The target is a CoA-binding domain-containing protein from Bacteroidota.

Target sequence: MKKTLVLGATDNPSRFAYKAIHRLQQHGHDVVPVGIRKGEVGGQPIITDKEQKIEGVDTVTLYVGPQNQPTWYDYILSVKPKRIIFNPGTENRELEQMAEDAGIETMHHCTLVMLASSTY

Starting nanobody, numbered sequentially rather than by an antibody scheme: EVKLVESGGGLVQPGGSLRLSCAASGRIFDIRYMGWYRQTPGKQRDLVAGIFSYGIEYYGDSVKGRFTISRDNTKNTVYLQMNSLKPEDTAVYYCAARIRELGSGETYRYWGQGTQVTVSS

This is the structural model for those sequences.
């Protein structure tokens, strides 16, 4: 079990973040949805308060485009994940280097594919 | 060539304080990150504290509240103020920085030689 923070969470079923939250739960992972709009996904409230500290996060998986990531840097580092997954379209070299400097593993993979192939 | 030089290590009694400095010199375009790591024999280097672009500070759990990192950008120097020192803080402390050299499109991580900190009664 890998407690997973989904950054870019939404209650819109057509979005990959929405699907990822449900798929993560189906595979037995605790999920913390975080985003910019309040709502609920997978029975979990979407956290919008950057001051709320989340403990025990193994993985941060990104569903936020690189142009919108800088406002999240402090929050992501404060979460202290073991790894960050850059889903397709979220690649950001600046954040990747910050993660390396903080001792956080980074991966460029699709979370849904990793779950389907048992490589998560 | 780019160099990192640490200073300020030494022997101190438990409860004491030390201030480490690390200065970067050479053909530097910018510095994206400066931080401190520590290592005891036979173990991996652990992140102690770091200061990132935009002034974002990061602290390892065992030093939070006791250590403070700061940076003087005009001198390309990072400082580590270490208060309330404990015997478990004994280690070699290494400075590291992510630096883009003049004329380069890439950053690279550089390491200092290390400075010994010993906390013993």
């Amino acid at each position: 079990m890998k407690k997973t923070l989904v950054l870019g969470a939404t209650d819109n079923p057509s979005r990959f973040a929405y699907k990822a939250i449900h798929r993560l739960q189906q595979h037995g992972h605790d999920v913390v949805p975080v985003g910019i709009r309040k709502g609920e996904v997978g029975g979990q409230p979407i956290i919008t308060d950057k001051e709320q500290k989340i403990e025990g996060v193994d993985t941060v998986t990104l569903y936020v485009g690189p142009q919108n990531q800088p406002t999240w840097y402090d929050y992501i580092l404060s979460v202290k994940p073991k790894r960050i997954i850059f889903n397709p379209g979220t690649e950001n070299r600046e954040l990747e280097q910050m993660a390396e400097d903080a001792g956080i593993e980074t991966m460029h993979h699709c979370t849904l594919v990793m779950l389907a192939s048992s490589t998560y | 060539e780019v160099k990192l030089v640490e200073s300020g290590g030494g022997l101190v009694q438990p409860g004491g304080s030390l201030r480490l400095s690390c200065a970067a010199s050479g053909r530097i375009f910018d510095i994206r990150y400066m931080g401190w790591y520590r290592q005891t024999p036979g173990k991996q280097r652990d992140l102690v504290a770091g200061i990132f672009s935009y002034g974002i500070e990061y602290y390892g759990d065992s030093v939070k509240g006791r250590f403070t990192i700061s940076r003087d950008n005009t001198k390309n120097t990072v400082y580590l103020q270490m208060n309330s020192l404990k015997p478990e803080d004994t280690a070699v402390y290494y400075c590291a920085a992510r630096i883009r050299e003049l004329g380069s499109g890439e950053t690279y991580r550089y390491w200092g030689q290390g400075t010994q900190v010993t906390v013993s009664s």

All structures and binding effects described here are computed, not measured.

## Trial 1: Positions 32, 52 and 106

Arg32Lys/Phe52Leu/Glu106Asp is predicted to impair binding severely. In the starting nanobody, Arg32 and Glu106 form salt bridges with target Glu94 and Arg93, while Phe52 rests against target Leu77, Met98 and Asp101. The swaps preserve charge and hydrophobicity but change reach and shape, which may be why no reliable complex emerges. The starting sequence remains the working design.

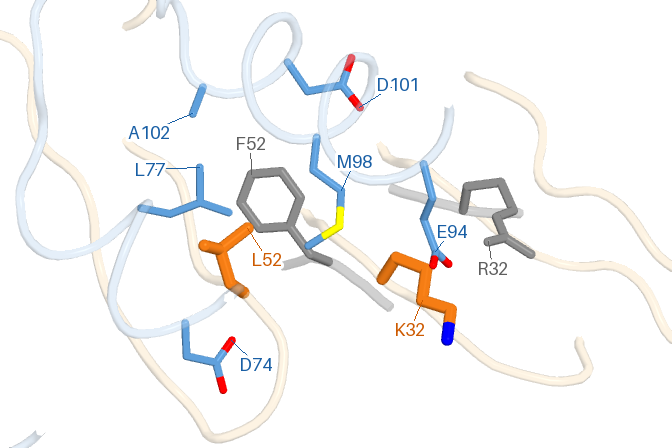
Phe52Leu/Arg32Lys near target Leu77, Glu94 and Met98, with old side chains gray, new ones orange and target residues blue. Dashes in these pictures mark polar contacts in a single prediction; the discussion ignores those that don't recur across predictions.

## Trial 2: Along CDR2

With Phe52Trp/Tyr54His/Ile56Asn, predicted affinity falls sharply. The binder's Tyr54 and Ile56 normally both lean on target Tyr73. The variant cannot be placed with confidence, but a bulkier ring beside two more polar residues could spoil this loop's packing.

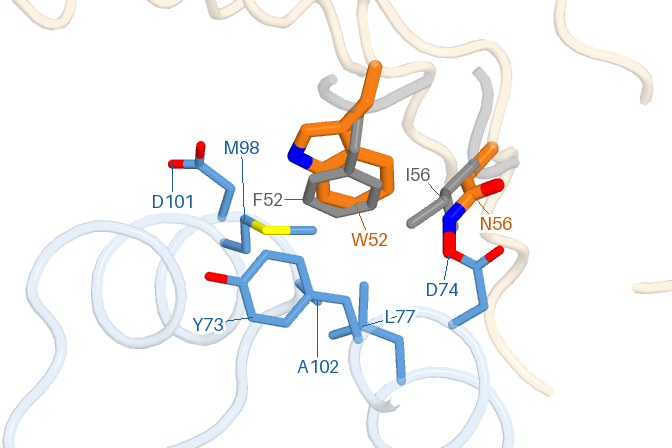
Phe52Trp/Ile56Asn beside target Tyr73, Asp74 and Leu77.

## Trial 3: Three aromatic residues

Phe52Trp/Tyr58Arg/Tyr59Arg is predicted to impair binding greatly. Target Lys80 originally touches the binder's Tyr58 and hydrogen-bonds to the backbone of its Tyr59. Two arginines might repel that lysine, though there is no dependable structure to show it.

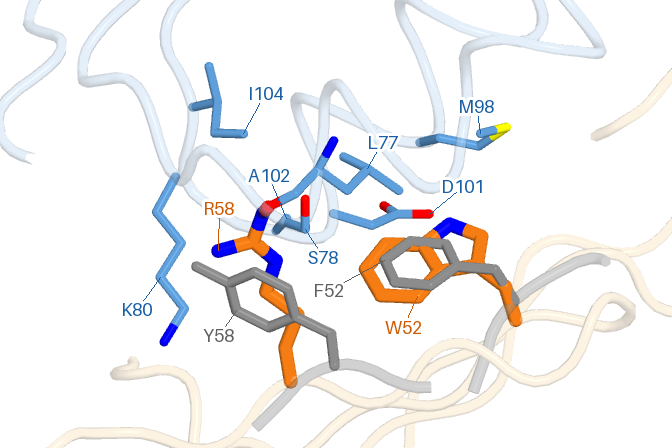
Phe52Trp/Tyr58Arg with target Leu77, Lys80 and Met98.

## Trial 4: Positions 54, 98 and 106

After Tyr54Ile/Arg98Leu/Glu106Tyr, predicted affinity falls steeply. Arg98, in the binder's CDR3, forms salt bridges with target Glu100 and Asp101. Leucine can make neither, and Tyr106 gives up the charge that pairs with target Arg93. These losses plausibly explain why the variant finds no clear binding position.

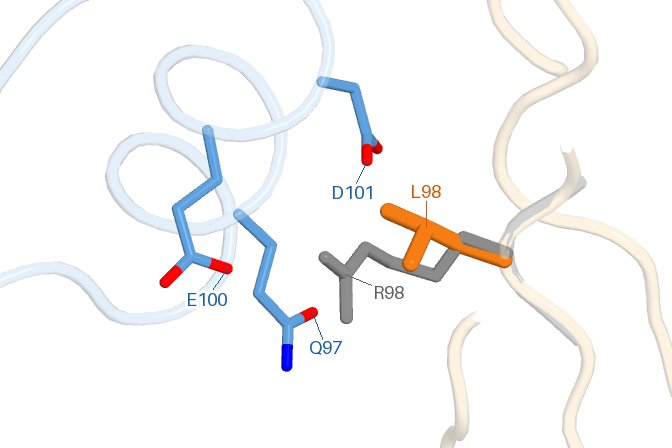
Arg98Leu overlaid on the earlier pose, near target Gln97, Glu100 and Asp101.

## Trial 5: Moving an arginine

Arg32His/Tyr33Arg/Arg98Tyr is predicted to impair binding heavily. The binder's Tyr33 and Arg98 both meet target Asp101 in the working design. The new geometry is uncertain, but an arginine at 33 apparently cannot make up for losing that ring and two other arginines.

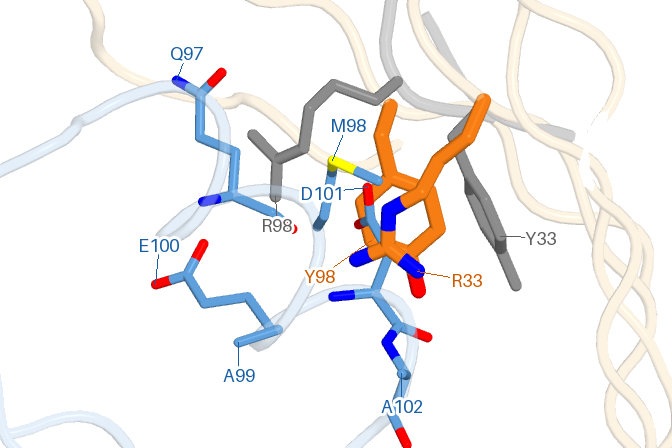
Tyr33Arg/Arg98Tyr on the earlier pose, facing target Glu100 and Asp101.

## Trial 6: Positions 32, 33 and 107

With Arg32Asn/Tyr33Phe/Thr107Ser, predicted affinity rises sharply, and this becomes the working design. Phe33 still lies against target Asp101, suggesting that the tyrosine hydroxyl is dispensable.

The other contact changes are losses. Asn32 drops the salt bridge to target Glu94, Ser107 only grazes target Gln97 where threonine made a hydrogen bond, and binder Tyr58 leaves target Leu77. The contacts do not explain the gain.

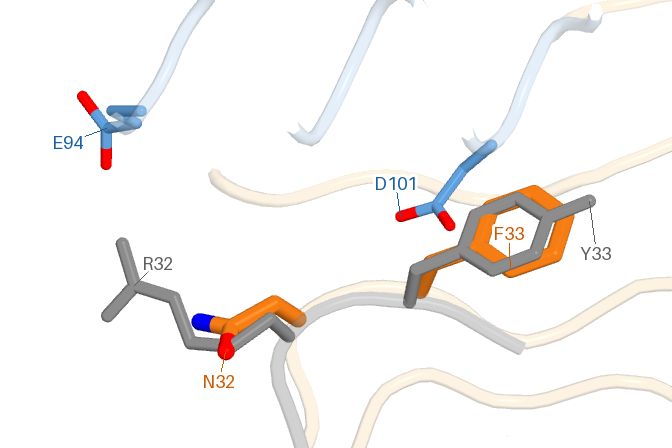
Tyr33Phe/Arg32Asn beside target Glu94 and Asp101.

## Trial 7: Positions 33, 58 and 106

Phe33Asn/Tyr58Glu/Glu106Ala is predicted to impair binding severely. It removes the rings touching target Asp101 and Lys80, along with the salt bridge to target Arg93. Glu58 could in principle pair with the lysine, but no convincing complex supports that idea.

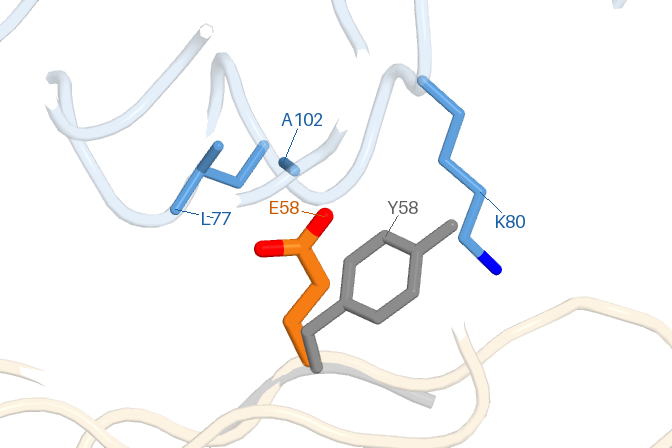
Tyr58Glu on the earlier pose, near target Leu77, Lys80 and Ala102.

## Trial 8: Positions 56, 58 and 106

For Ile56Glu/Tyr58Asn/Glu106Leu, predicted affinity falls far below that of the working design. The binder's Ile56 sits against target Tyr73 and Asp74, so glutamate would put one acid beside another. Repulsion is a possible cause, although the variant's placement is unresolved and two other contact residues change too.

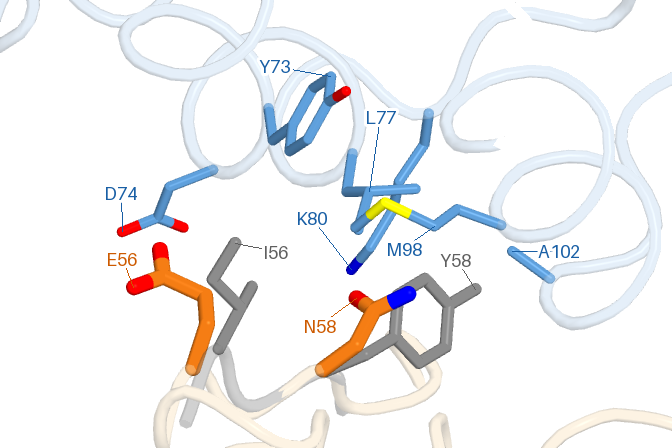
Ile56Glu/Tyr58Asn on the earlier pose, with target Tyr73, Asp74 and Lys80.

## Trial 9: Smaller side chains

Asp30Ser/Tyr54Thr/Ser104Gly leaves predicted affinity essentially unchanged, and the swaps are not kept. Binder positions 30 and 104 make no lasting contact before or after. Tyr54 packs against target Tyr73 and hydrogen-bonds to target Glu94, whereas Thr54 merely brushes target Asp74.

Elsewhere, binder Asp61 loses its salt bridge to target Lys80, while binder Tyr37, Ile56 and Glu57 gain contacts. The gains may offset the losses, and a large ring at 54 appears optional.

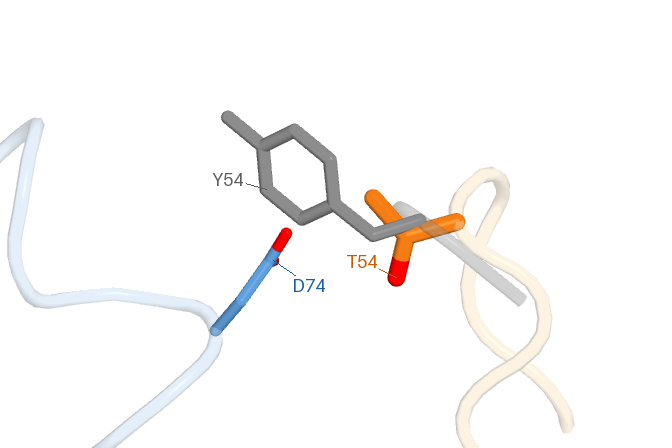
Tyr54Thr near target Asp74, with the old binder overlaid on the new pose.

## Trial 10: Positions 54, 58 and 99

Tyr54Asn/Tyr58Phe/Ile99Val is predicted to improve binding, and all three swaps join the working design. Where Tyr58 touched only target Lys80, Phe58 nestles among target Leu77, Lys80, Ala102 and Ile104. Removing the hydroxyl probably suits this largely nonpolar patch.

Asn54 hydrogen-bonds to target Asp74, and binder Ile56 now reaches target Leu77 and Ser78. Binder Tyr37 adds a hydrogen bond to the backbone of target Glu100, while the binder's Asp61 loses its salt bridge and position 99 still makes no steady contact. No swap can be credited alone.

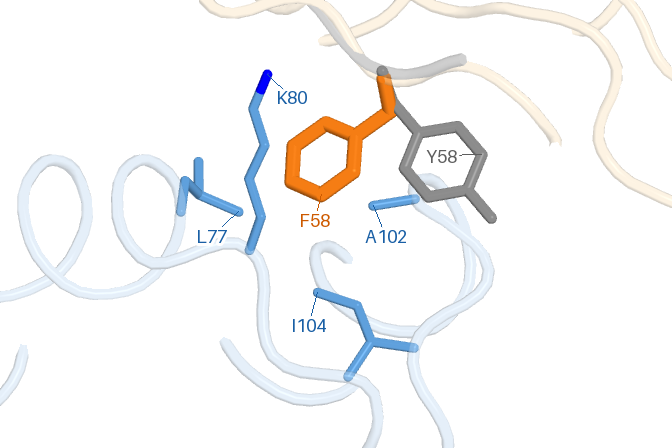
Tyr58Phe among target Leu77, Lys80, Ala102 and Ile104, with the old binder on the new pose.

## Trial 11: Positions 54, 98 and 109

With Asn54Leu/Arg98Ile/Arg109His, predicted affinity falls drastically. Each of these binder arginines pairs with both Glu100 and Asp101 on the target. Isoleucine and a mostly neutral histidine are unlikely to replace them, and leucine's side chain cannot hydrogen-bond to target Asp74. No trustworthy binding mode remains.

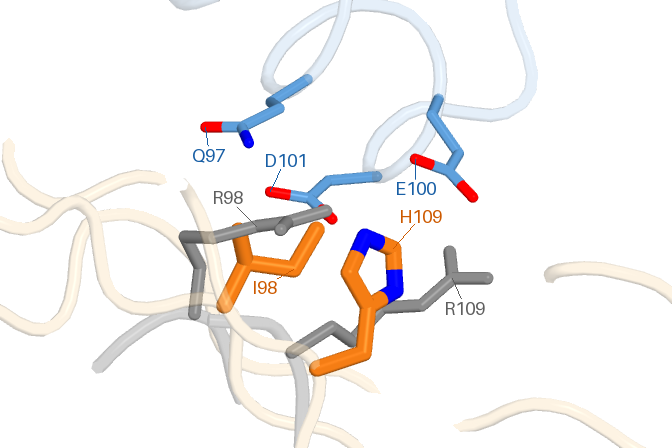
Arg98Ile/Arg109His on the earlier pose, opposite target Glu100 and Asp101.

## Trial 12: Threonine, leucine and tyrosine

Asn54Thr/Arg98Leu/Arg109Tyr is predicted to impair binding greatly, and the complex is poorly defined. Because Thr54 was tolerated in trial 9, suspicion falls mainly on the loss of positive charge facing target Glu100 and Asp101.

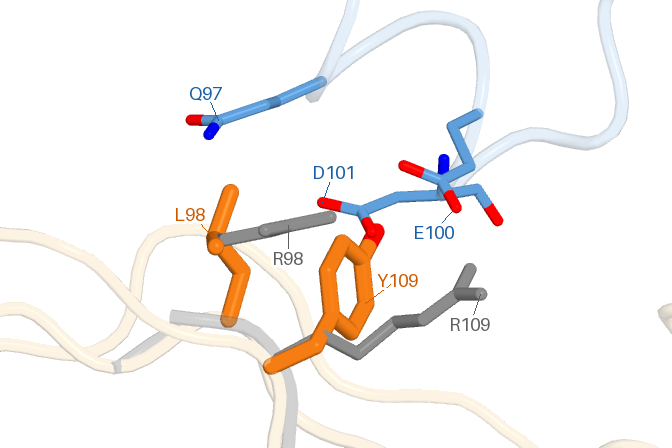
Arg109Tyr/Arg98Leu on the earlier pose, beside target Gln97, Glu100 and Asp101.

## Trial 13: Positions 32, 54 and 58

After Asn32Gly/Asn54Asp/Phe58Met, predicted affinity falls steeply. Asp54 would bring a negative charge to target Asp74, and flexible methionine may fill the patch around target Leu77 less well than a flat ring. Without a reliable structure, both explanations are tentative.

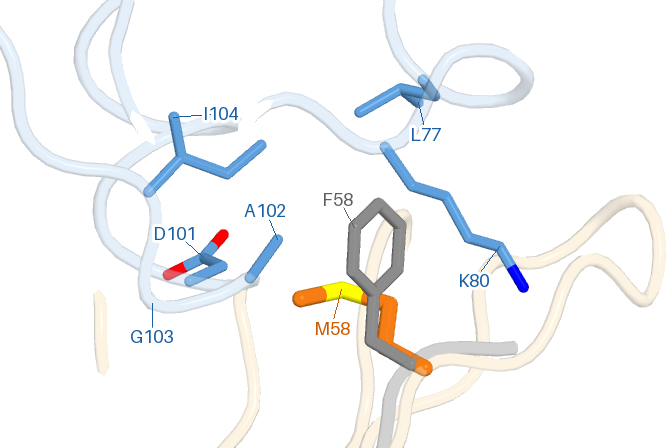
Phe58Met on the earlier pose, near target Leu77, Lys80 and Ile104.

## Trial 14: Three neighbors in CDR2

Ile56Leu/Glu57Asp/Phe58Tyr is predicted to impair binding severely. The swaps are chemically modest, yet each sheds contacts. Leu56 keeps target Leu77 but loses Asp74 and Ser78, and Asp57 lacks the backbone hydrogen bond that Glu57 made to target Lys80. Tyr58 no longer reaches target Leu77 or Ile104, perhaps because its hydroxyl is awkward to bury.

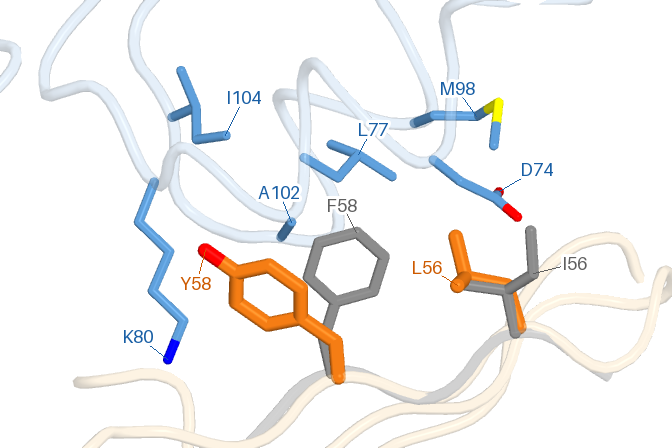
Phe58Tyr/Ile56Leu near target Asp74, Leu77 and Lys80, with the old binder on the new pose.

## Trial 15: Two prolines and a tyrosine

With Ile31Pro/Asn54Pro/Phe58Tyr, predicted affinity falls sharply. Binder position 31 has no steady contact either way, Pro54 loses the hydrogen bond to target Asp74, and Tyr58 retains only target Lys80. Binder Ile56 also trades target Leu77 for Tyr73, suggesting that the loop sits differently.

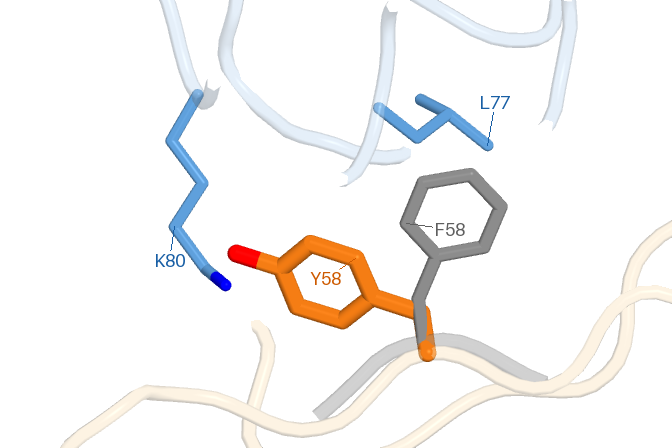
Phe58Tyr beside target Leu77 and Lys80, with the old binder on the new pose.

## Trial 16: Positions 33, 52 and 107

Phe33His/Phe52Lys/Ser107Gln is predicted to impair binding heavily, with no credible placement on the target. The binder's Phe52 covers target Leu77, Met98, Asp101 and Ala102. Burying a lysine on this mostly hydrophobic surface is probably costly, and a more polar ring at 33 may add to the cost.

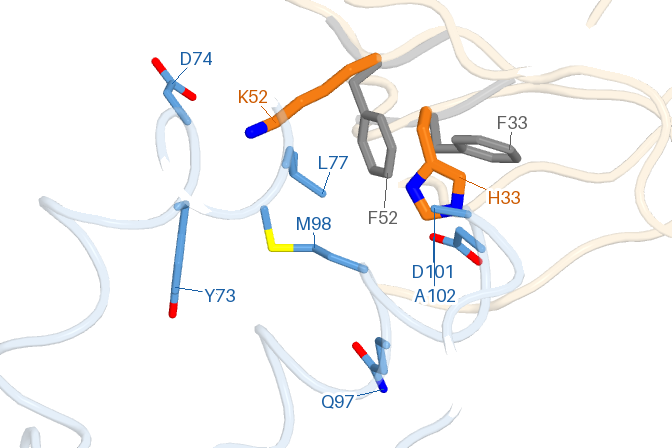
Phe52Lys/Phe33His on the earlier pose, facing target Leu77, Met98 and Asp101.

## Trial 17: Positions 32, 57 and 58

For Asn32Gln/Glu57Ile/Phe58Tyr, predicted affinity falls by a wide margin. Binder Asn32 only skims target Met98, and Glu57 holds target Lys80 through its backbone. The new contacts are uncertain, but trials 14 and 15 make Tyr58 a suspect, though it is never tested alone.

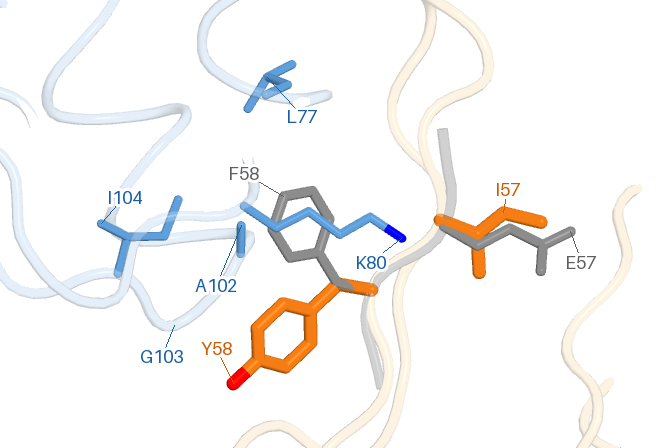
Phe58Tyr/Glu57Ile on the earlier pose, near target Leu77, Lys80 and Ile104.

## What this target wants

The best design comes from trial 10. It carries Arg32Asn/Tyr33Phe/Tyr54Asn/Tyr58Phe/Ile99Val/Thr107Ser, with a confidently modelled interface and much higher predicted affinity than the start.

Final sequence: EVKLVESGGGLVQPGGSLRLSCAASGRIFDINFMGWYRQTPGKQRDLVAGIFSNGIEFYGDSVKGRFTISRDNTKNTVYLQMNSLKPEDTAVYYCAARVRELGSGESYRYWGQGTQVTVSS

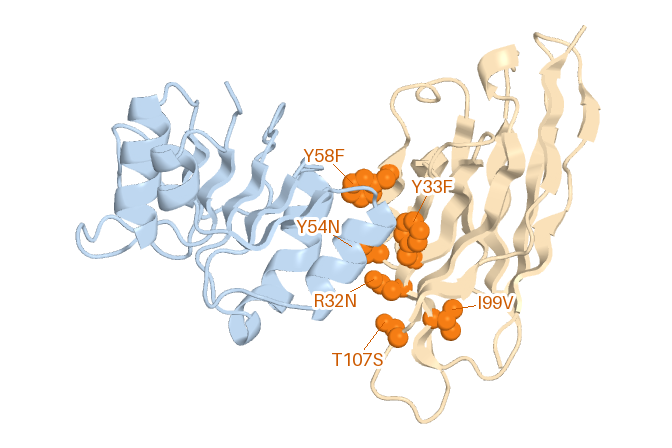
The final complex, with the target pale blue, the binder pale orange and side chains that differ from the start as orange spheres.

The predictions favor a hydrophobic CDR2 face around target Leu77. On the binder, that means Phe52 reaching target Met98 and Ala102, Ile56 beside target Asp74 and Ser78, and phenylalanine rather than tyrosine at 58, extending to target Ile104. They also favor binder arginines at 98 and 109 opposite the target's acidic Glu100 and Asp101, with a phenylalanine at 33 against the latter.

Hydrogen bonds complete the interface. Binder Asn54 offers a neutral partner to target Asp74, the backbone of binder Glu57 meets target Lys80, and the nanobody's framework Tyr37 holds the target backbone.

The changes to avoid appear to be removing those arginines, adding charge at binder positions 52, 56 or 58, and resizing Phe52. Because every trial combines several swaps, these predicted preferences are firmer for the patches than for any single residue.